A methionine sits on a helix of the tail assembly chaperone, its flexible, nonpolar side chain offering a surface for a binder to rest against. The site around it is largely helical and mixes hydrophobic residues with polar and charged ones. Its partner here is a 63-residue minibinder, which approaches with its first helix.

Target sequence: MTNIFKLDDIRSAAERRFAPTKFELGDGTVVTLPSVLRLGEKAREKVFAAIDEITDIQDQDDKDDSEVAEAVVEVTGRILAEVADRPKKLLASLEHDDIEVQAHLYMTVLTRWTKEVQMGEAESSPS

Starting binder sequence: NSEPNGPITAREMLRLRANALLHAKLIWQLYNNSSSERAADLRRRIREVKAIVDRLQAKYDRS

All structures are predicted, and each effect comes from comparing computed interfaces, not from measurement. Every mutant is built from and judged against the working design, meaning the best design so far.

The K25I mutant is classified as strongly affinity-reducing in the prediction. The binder's Lys25 lays its hydrocarbon stem against the target's Phe48 and Ile51 and forms a salt bridge with Asp52. Isoleucine is nonpolar like that stem, but it is shorter, branched and uncharged. The mutant cannot be placed reliably on the target, so the missing charge is only a plausible cause.

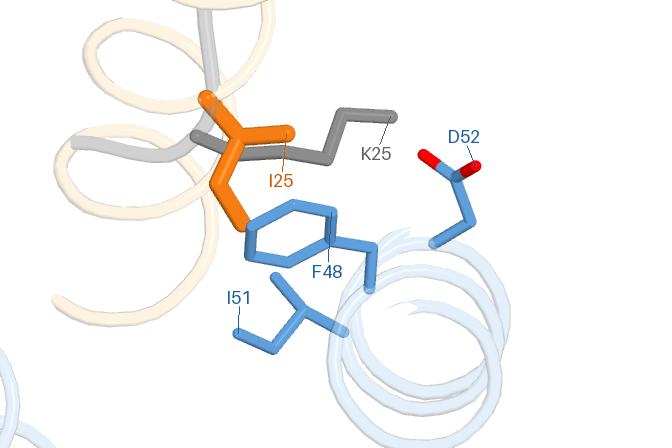
K25I beside target Phe48, Ile51 and Asp52, with the old side chain gray, the new one orange and target residues blue. Here and below, any dashes link polar atoms that lie close in one sampled model; the discussion ignores those that don't recur across predictions.

Following L14F, A18G and K25H together, predicted affinity decreases sharply. In the working design, Leu14 touches the target's Ala103 and Ala18 touches its Gln58. Phenylalanine adds bulk, glycine tends to destabilize a helix, and histidine is a short, mostly neutral substitute for lysine. No dependable binding arrangement emerges, and the three effects cannot be separated.

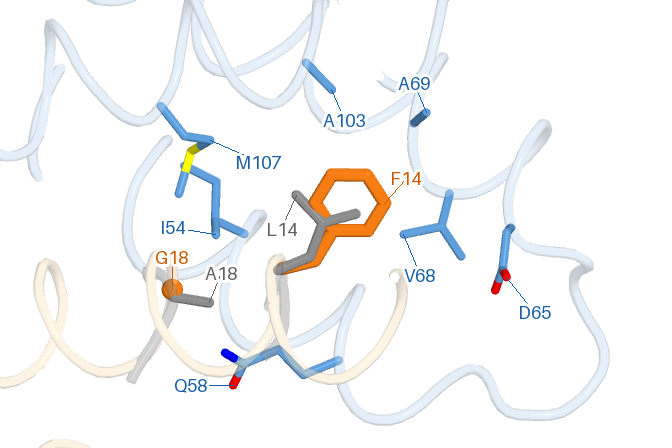
L14F and A18G, with target residues including Gln58, Ala103 and Met107.

For R11Y, the model reports impaired binding. The binder's Arg11 hydrogen bonds to the backbone of a target loop at Gln60 and Lys63, pairs with Asp65 and rests on Val68. Tyrosine trades this network for packing and a backbone hydrogen bond at the target's Gln58. Arginine's positive charge and multiple donors probably suit this acidic region better, and Arg11 stays.

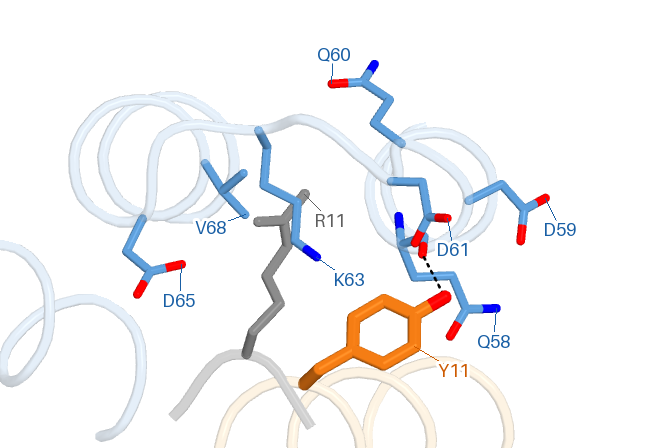
R11Y near target Gln58, Gln60, Lys63, Asp65 and Val68.

With K25Y, computed binding is greatly weakened relative to the working design. Tyrosine still lies against the target's Phe48 and Ile51, but the salt bridge to Asp52 is gone. A new bridge from binder Arg15 to target Asp59 does not rescue the mutant. Since the local packing survives, the result suggests that lysine's charge matters at position 25.

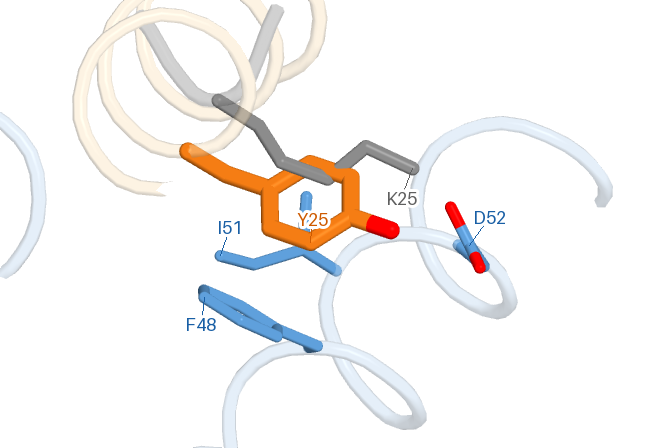
K25Y against target Phe48, Ile51 and Asp52.

The A10F mutant's predicted affinity rises above that of the working design. The binder's Ala10 only grazes the target's Glu100, whereas phenylalanine reaches Asp65, Ala69, Glu100 and Ala103. One helical turn along, binder Leu14 moves from Ala103 to the target's Val72 and its methionine, Met107. The ring appears to fill space between target helices that a methyl group leaves empty. A10F is carried forward.

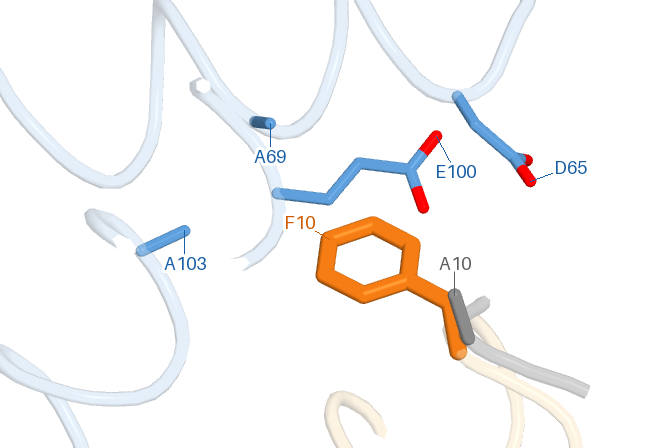
A10F among target Asp65, Ala69, Glu100 and Ala103.

The mutant combining R15N, L21V and K25Y is expected to bind far less tightly than the working design. Asn15 keeps only a trace of arginine's contact with the target's Gln58. Leu21 spans the target's Ile51, Met107, Leu110, Thr111 and Thr114, of which valine reaches only Ile51. Tyr25 retains the target's Phe48 but loses Ile51 and Asp52. K25Y is already very harmful alone, so the cost of its companions is uncertain.

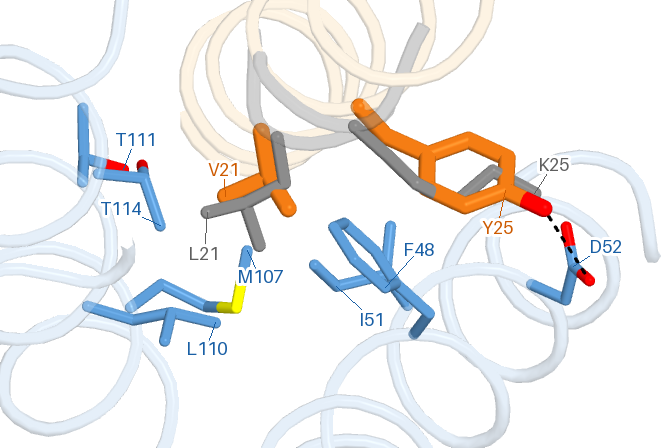
L21V and K25Y, with target residues including Phe48, Ile51, Asp52 and Leu110.

The prediction classes R17L as affinity-enhancing. The binder's Arg17 lies against the target's Met107 and Thr111 without forming a salt bridge. Leucine contacts Met107 and Leu110, and an uncharged side chain plausibly fits these nonpolar neighbors better. The binder also shifts, bringing its Phe10 and Met13 onto Met107, so the benefit may be spread along the helix. R17L joins A10F in the working design.

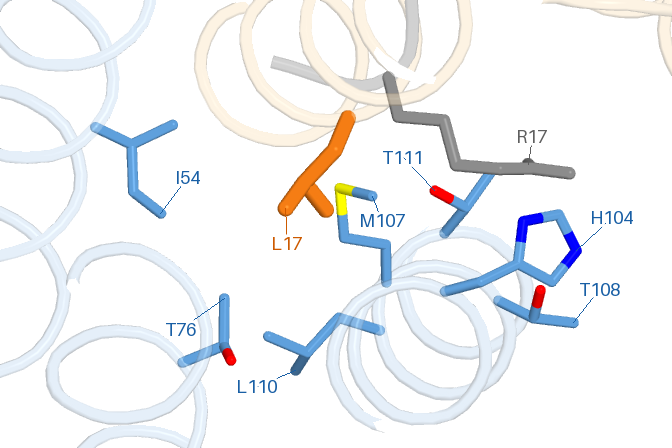
R17L near target Met107, Leu110 and Thr111.

After L17R, L21F and A24L, modelled affinity falls steeply. The restored arginine hydrogen bonds to the target's Thr108. Phe21 exchanges the target's Trp113 for Ile54, Met107 and Leu110 while keeping Ile51, and Leu24 extends beyond alanine's contact with Thr114 to Val36, Phe48, Val117 and Gln118. Yet the binder shifts, and its Phe10 and Met13 leave Met107. The larger side chains may displace the helix, although reversing the helpful R17L edit could also contribute.

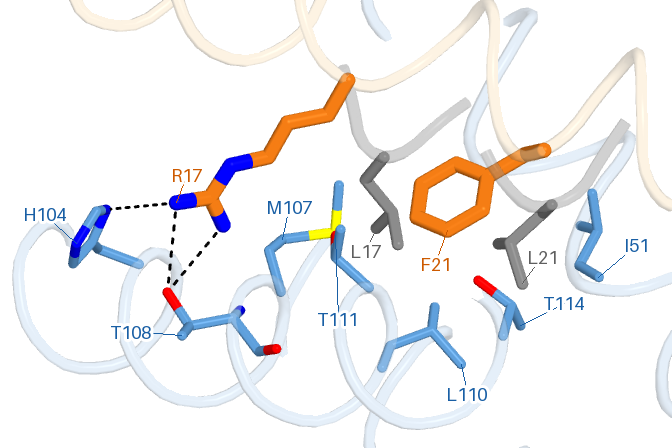
L21F and L17R, with target residues including Ile51, Met107, Thr108 and Leu110.

The model returns severely impaired binding for L22P, A24I and Y31M together. Pro22 contacts the target's Ile51, which leucine only brushes, and Ile24 adds Val36 and Val117 to Thr114. Met31 touches the target's Leu37 and Arg17 but lacks tyrosine's hydrogen bond to that arginine. These contacts hardly explain so large a loss. Proline, which cannot donate a backbone hydrogen bond within a helix, is a reasonable but unproven suspect.

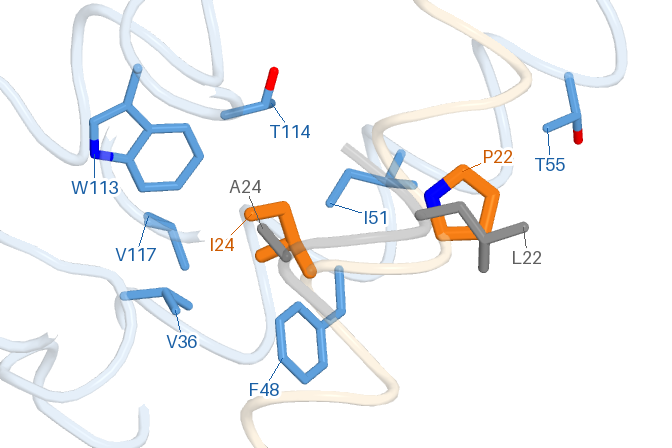
A24I and L22P near target Val36, Ile51, Thr114 and Val117.

For L14F, L21V and K25Q, predicted binding is much weaker than in the working design. Phe14 keeps the target's Val72 and Met107 and adds Val68, but gives up Ile57 and Gln58. Val21 trades the target's Trp113 for Phe48. Neutral Gln25 holds Phe48 but loses Ile51 and Asp52, and the bridge from binder Arg11 to target Asp65 also disappears. The result agrees with the other replacements of Lys25, though no edit is isolated.

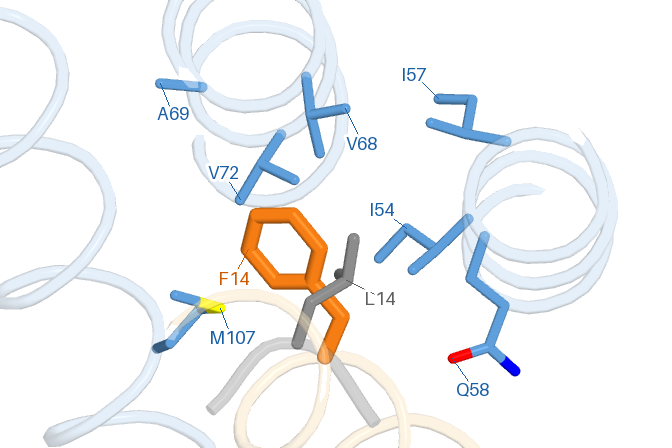
L14F among target Ile57, Gln58, Val68, Val72 and Met107.

The L21A mutant's computed affinity stays about level with the working design. Leu21 touches the target's Ile51 and Trp113, and alanine retains only Ile51, while binder Leu17 gains the target's Thr111. A large side chain is apparently dispensable here, which cautions against blaming valine's smaller size for the losses in the combined mutants. With no gain, Leu21 stays.

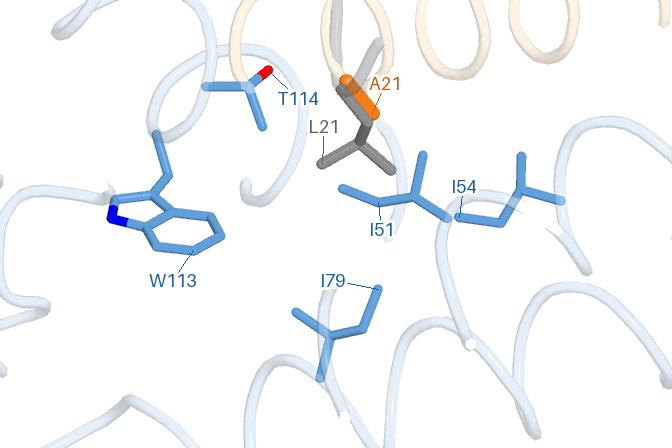
L21A near target Ile51, Ile54 and Trp113.

The mutant carrying L22I, W28D and V53S is predicted to bind about as tightly as the working design. Asp28 preserves tryptophan's contacts with the target's Leu37, Arg44 and Phe48 and adds a salt bridge to Arg44. Ile22 settles against the target's Ile51, while Ser53, on the binder's second helix, loses valine's faint contact with Gln118. Charge pairing may offset the missing ring, but the edits could also mask one another. None is kept.

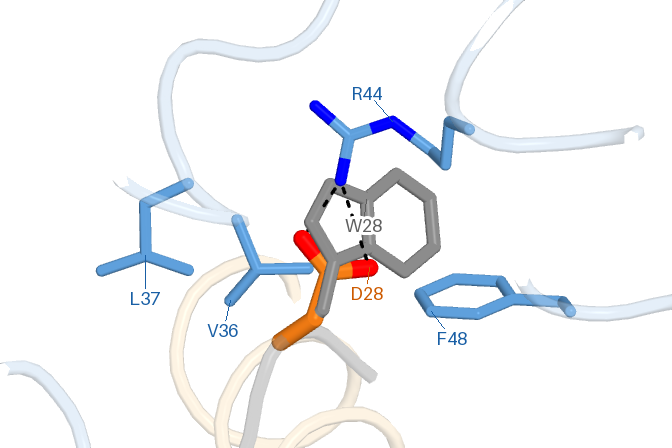
W28D beside target Val36, Leu37, Arg44 and Phe48.

Y31E is classified as essentially affinity-neutral by the model. The binder's Tyr31 leans on and hydrogen bonds to the target's Arg17, and glutamate substitutes a salt bridge to the same residue. The two ways of engaging arginine seem to be worth about the same, and the working design is unchanged.

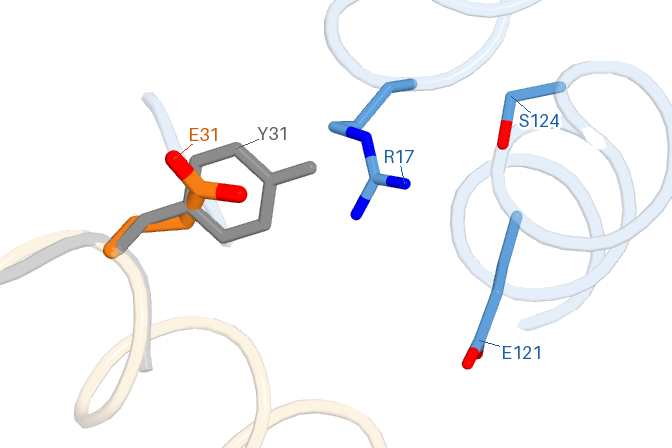
Y31E with target Arg17, Glu121 and Ser124.

Following A20E, predicted affinity is roughly maintained. The binder's Ala20 touches the target's Thr114, whereas glutamate contacts and hydrogen bonds to Thr111. Meanwhile, binder Met13 and Leu16 lose the target's Thr108 and Thr111, respectively. The gain and losses may cancel, and the edit is not retained.

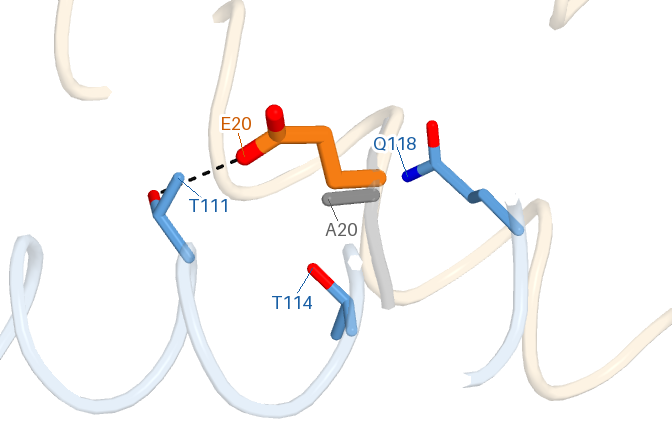
A20E near target Thr111, Thr114 and Gln118.

For L17T, A20S and Y31E together, the model predicts improved binding. Thr17 keeps the target's Met107 and exchanges Leu110 for Thr111. Ser20 only skims the target's Thr111, Thr114 and Gln118, and Glu31 pairs with the target's Arg17. Elsewhere, binder Ala18 and Leu21 gain the target's Ile54 and Leu110, and binder His23 hydrogen bonds to Glu121. The smaller threonine may let its neighbors settle closer. Y31E alone is neutral, which points toward the other edits or the combination, but does not identify a single cause. All three are carried forward.

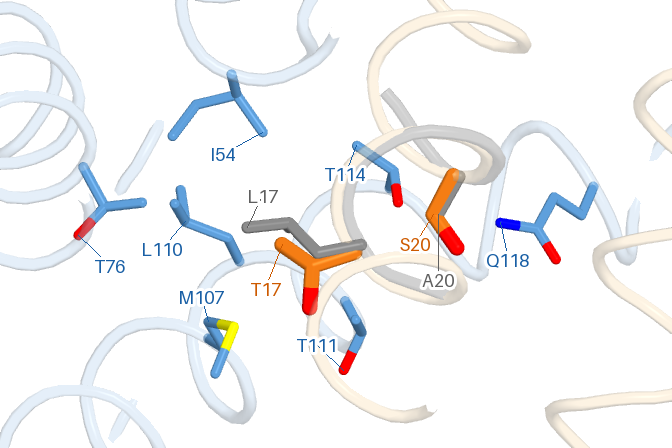
L17T and A20S, with target residues including Met107, Leu110, Thr111 and Thr114.

With W28Y, computed binding is about unchanged relative to the new working design. Tyrosine covers the same target residues as tryptophan, Leu37, Arg44 and Phe48, and adds a hydrogen bond to Arg44. Either ring seems adequate for this patch, and Trp28 stays.

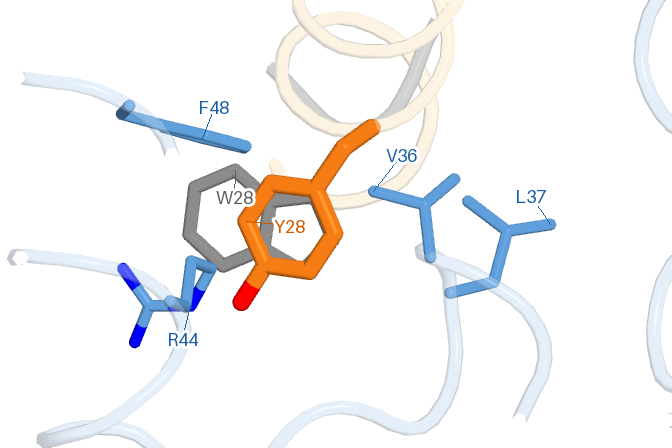
W28Y against target Val36, Leu37, Arg44 and Phe48.

The E31R mutant's expected affinity remains close to that of the working design. The reversal replaces the salt bridge to the target's Arg17 with a close approach of like charges, while adding packing against the target's Leu37. That packing may compensate, or water may screen the charges. In either case the bridge appears dispensable, but the edit brings no advantage and is not kept.

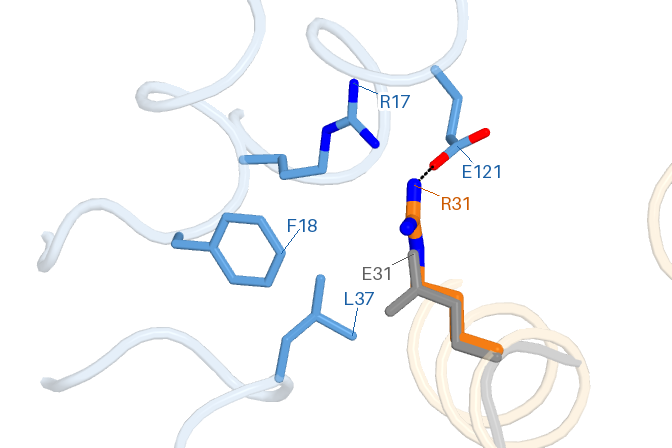
E31R near target Arg17, Phe18, Leu37 and Glu121.

The best design overall differs from the start by A10F, R17T, A20S and Y31E. Its interface is modelled with confidence, and its predicted binding is far better than that of the starting binder.

Final binder sequence: NSEPNGPITFREMLRLTANSLLHAKLIWQLENNSSSERAADLRRRIREVKAIVDRLQAKYDRS

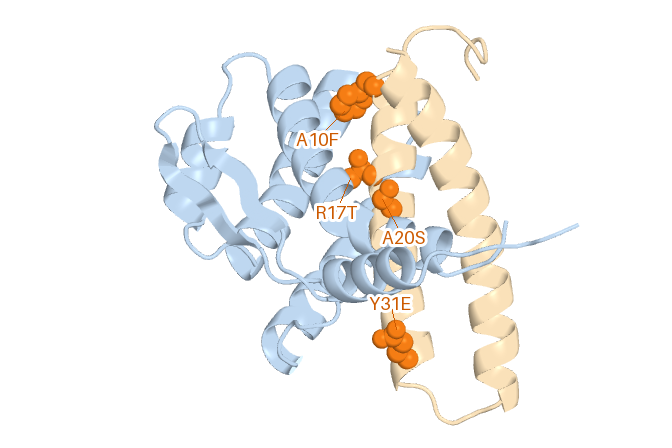
The final complex, with the target pale blue, the binder pale orange and side chains that differ from the start as orange spheres.

Against this target, the predictions favor a binder helix with two well-placed positive charges. Lys25 crosses the target's Phe48 and Ile51 to reach Asp52, and Arg11 engages the target's Asp65 and the neighboring loop backbone. They also favor a large nonpolar side chain, here phenylalanine, at binder position 10, which joins Met13, Leu14 and residue 17 around the target's Met107. Position 17 does best uncharged, as leucine or, alongside Ser20 and Glu31, as threonine.

Other binder positions allow more freedom. Position 21 accepts leucine or alanine, position 28 accepts tryptophan, tyrosine or, in one combination, aspartate, and position 31 accepts tyrosine or either charge. The predictions argue against replacing Lys25 or putting tyrosine in place of Arg11. On the weaker evidence of combined edits, they also disfavor proline or glycine within the binding helix and added bulk at positions 14, 21 and 24.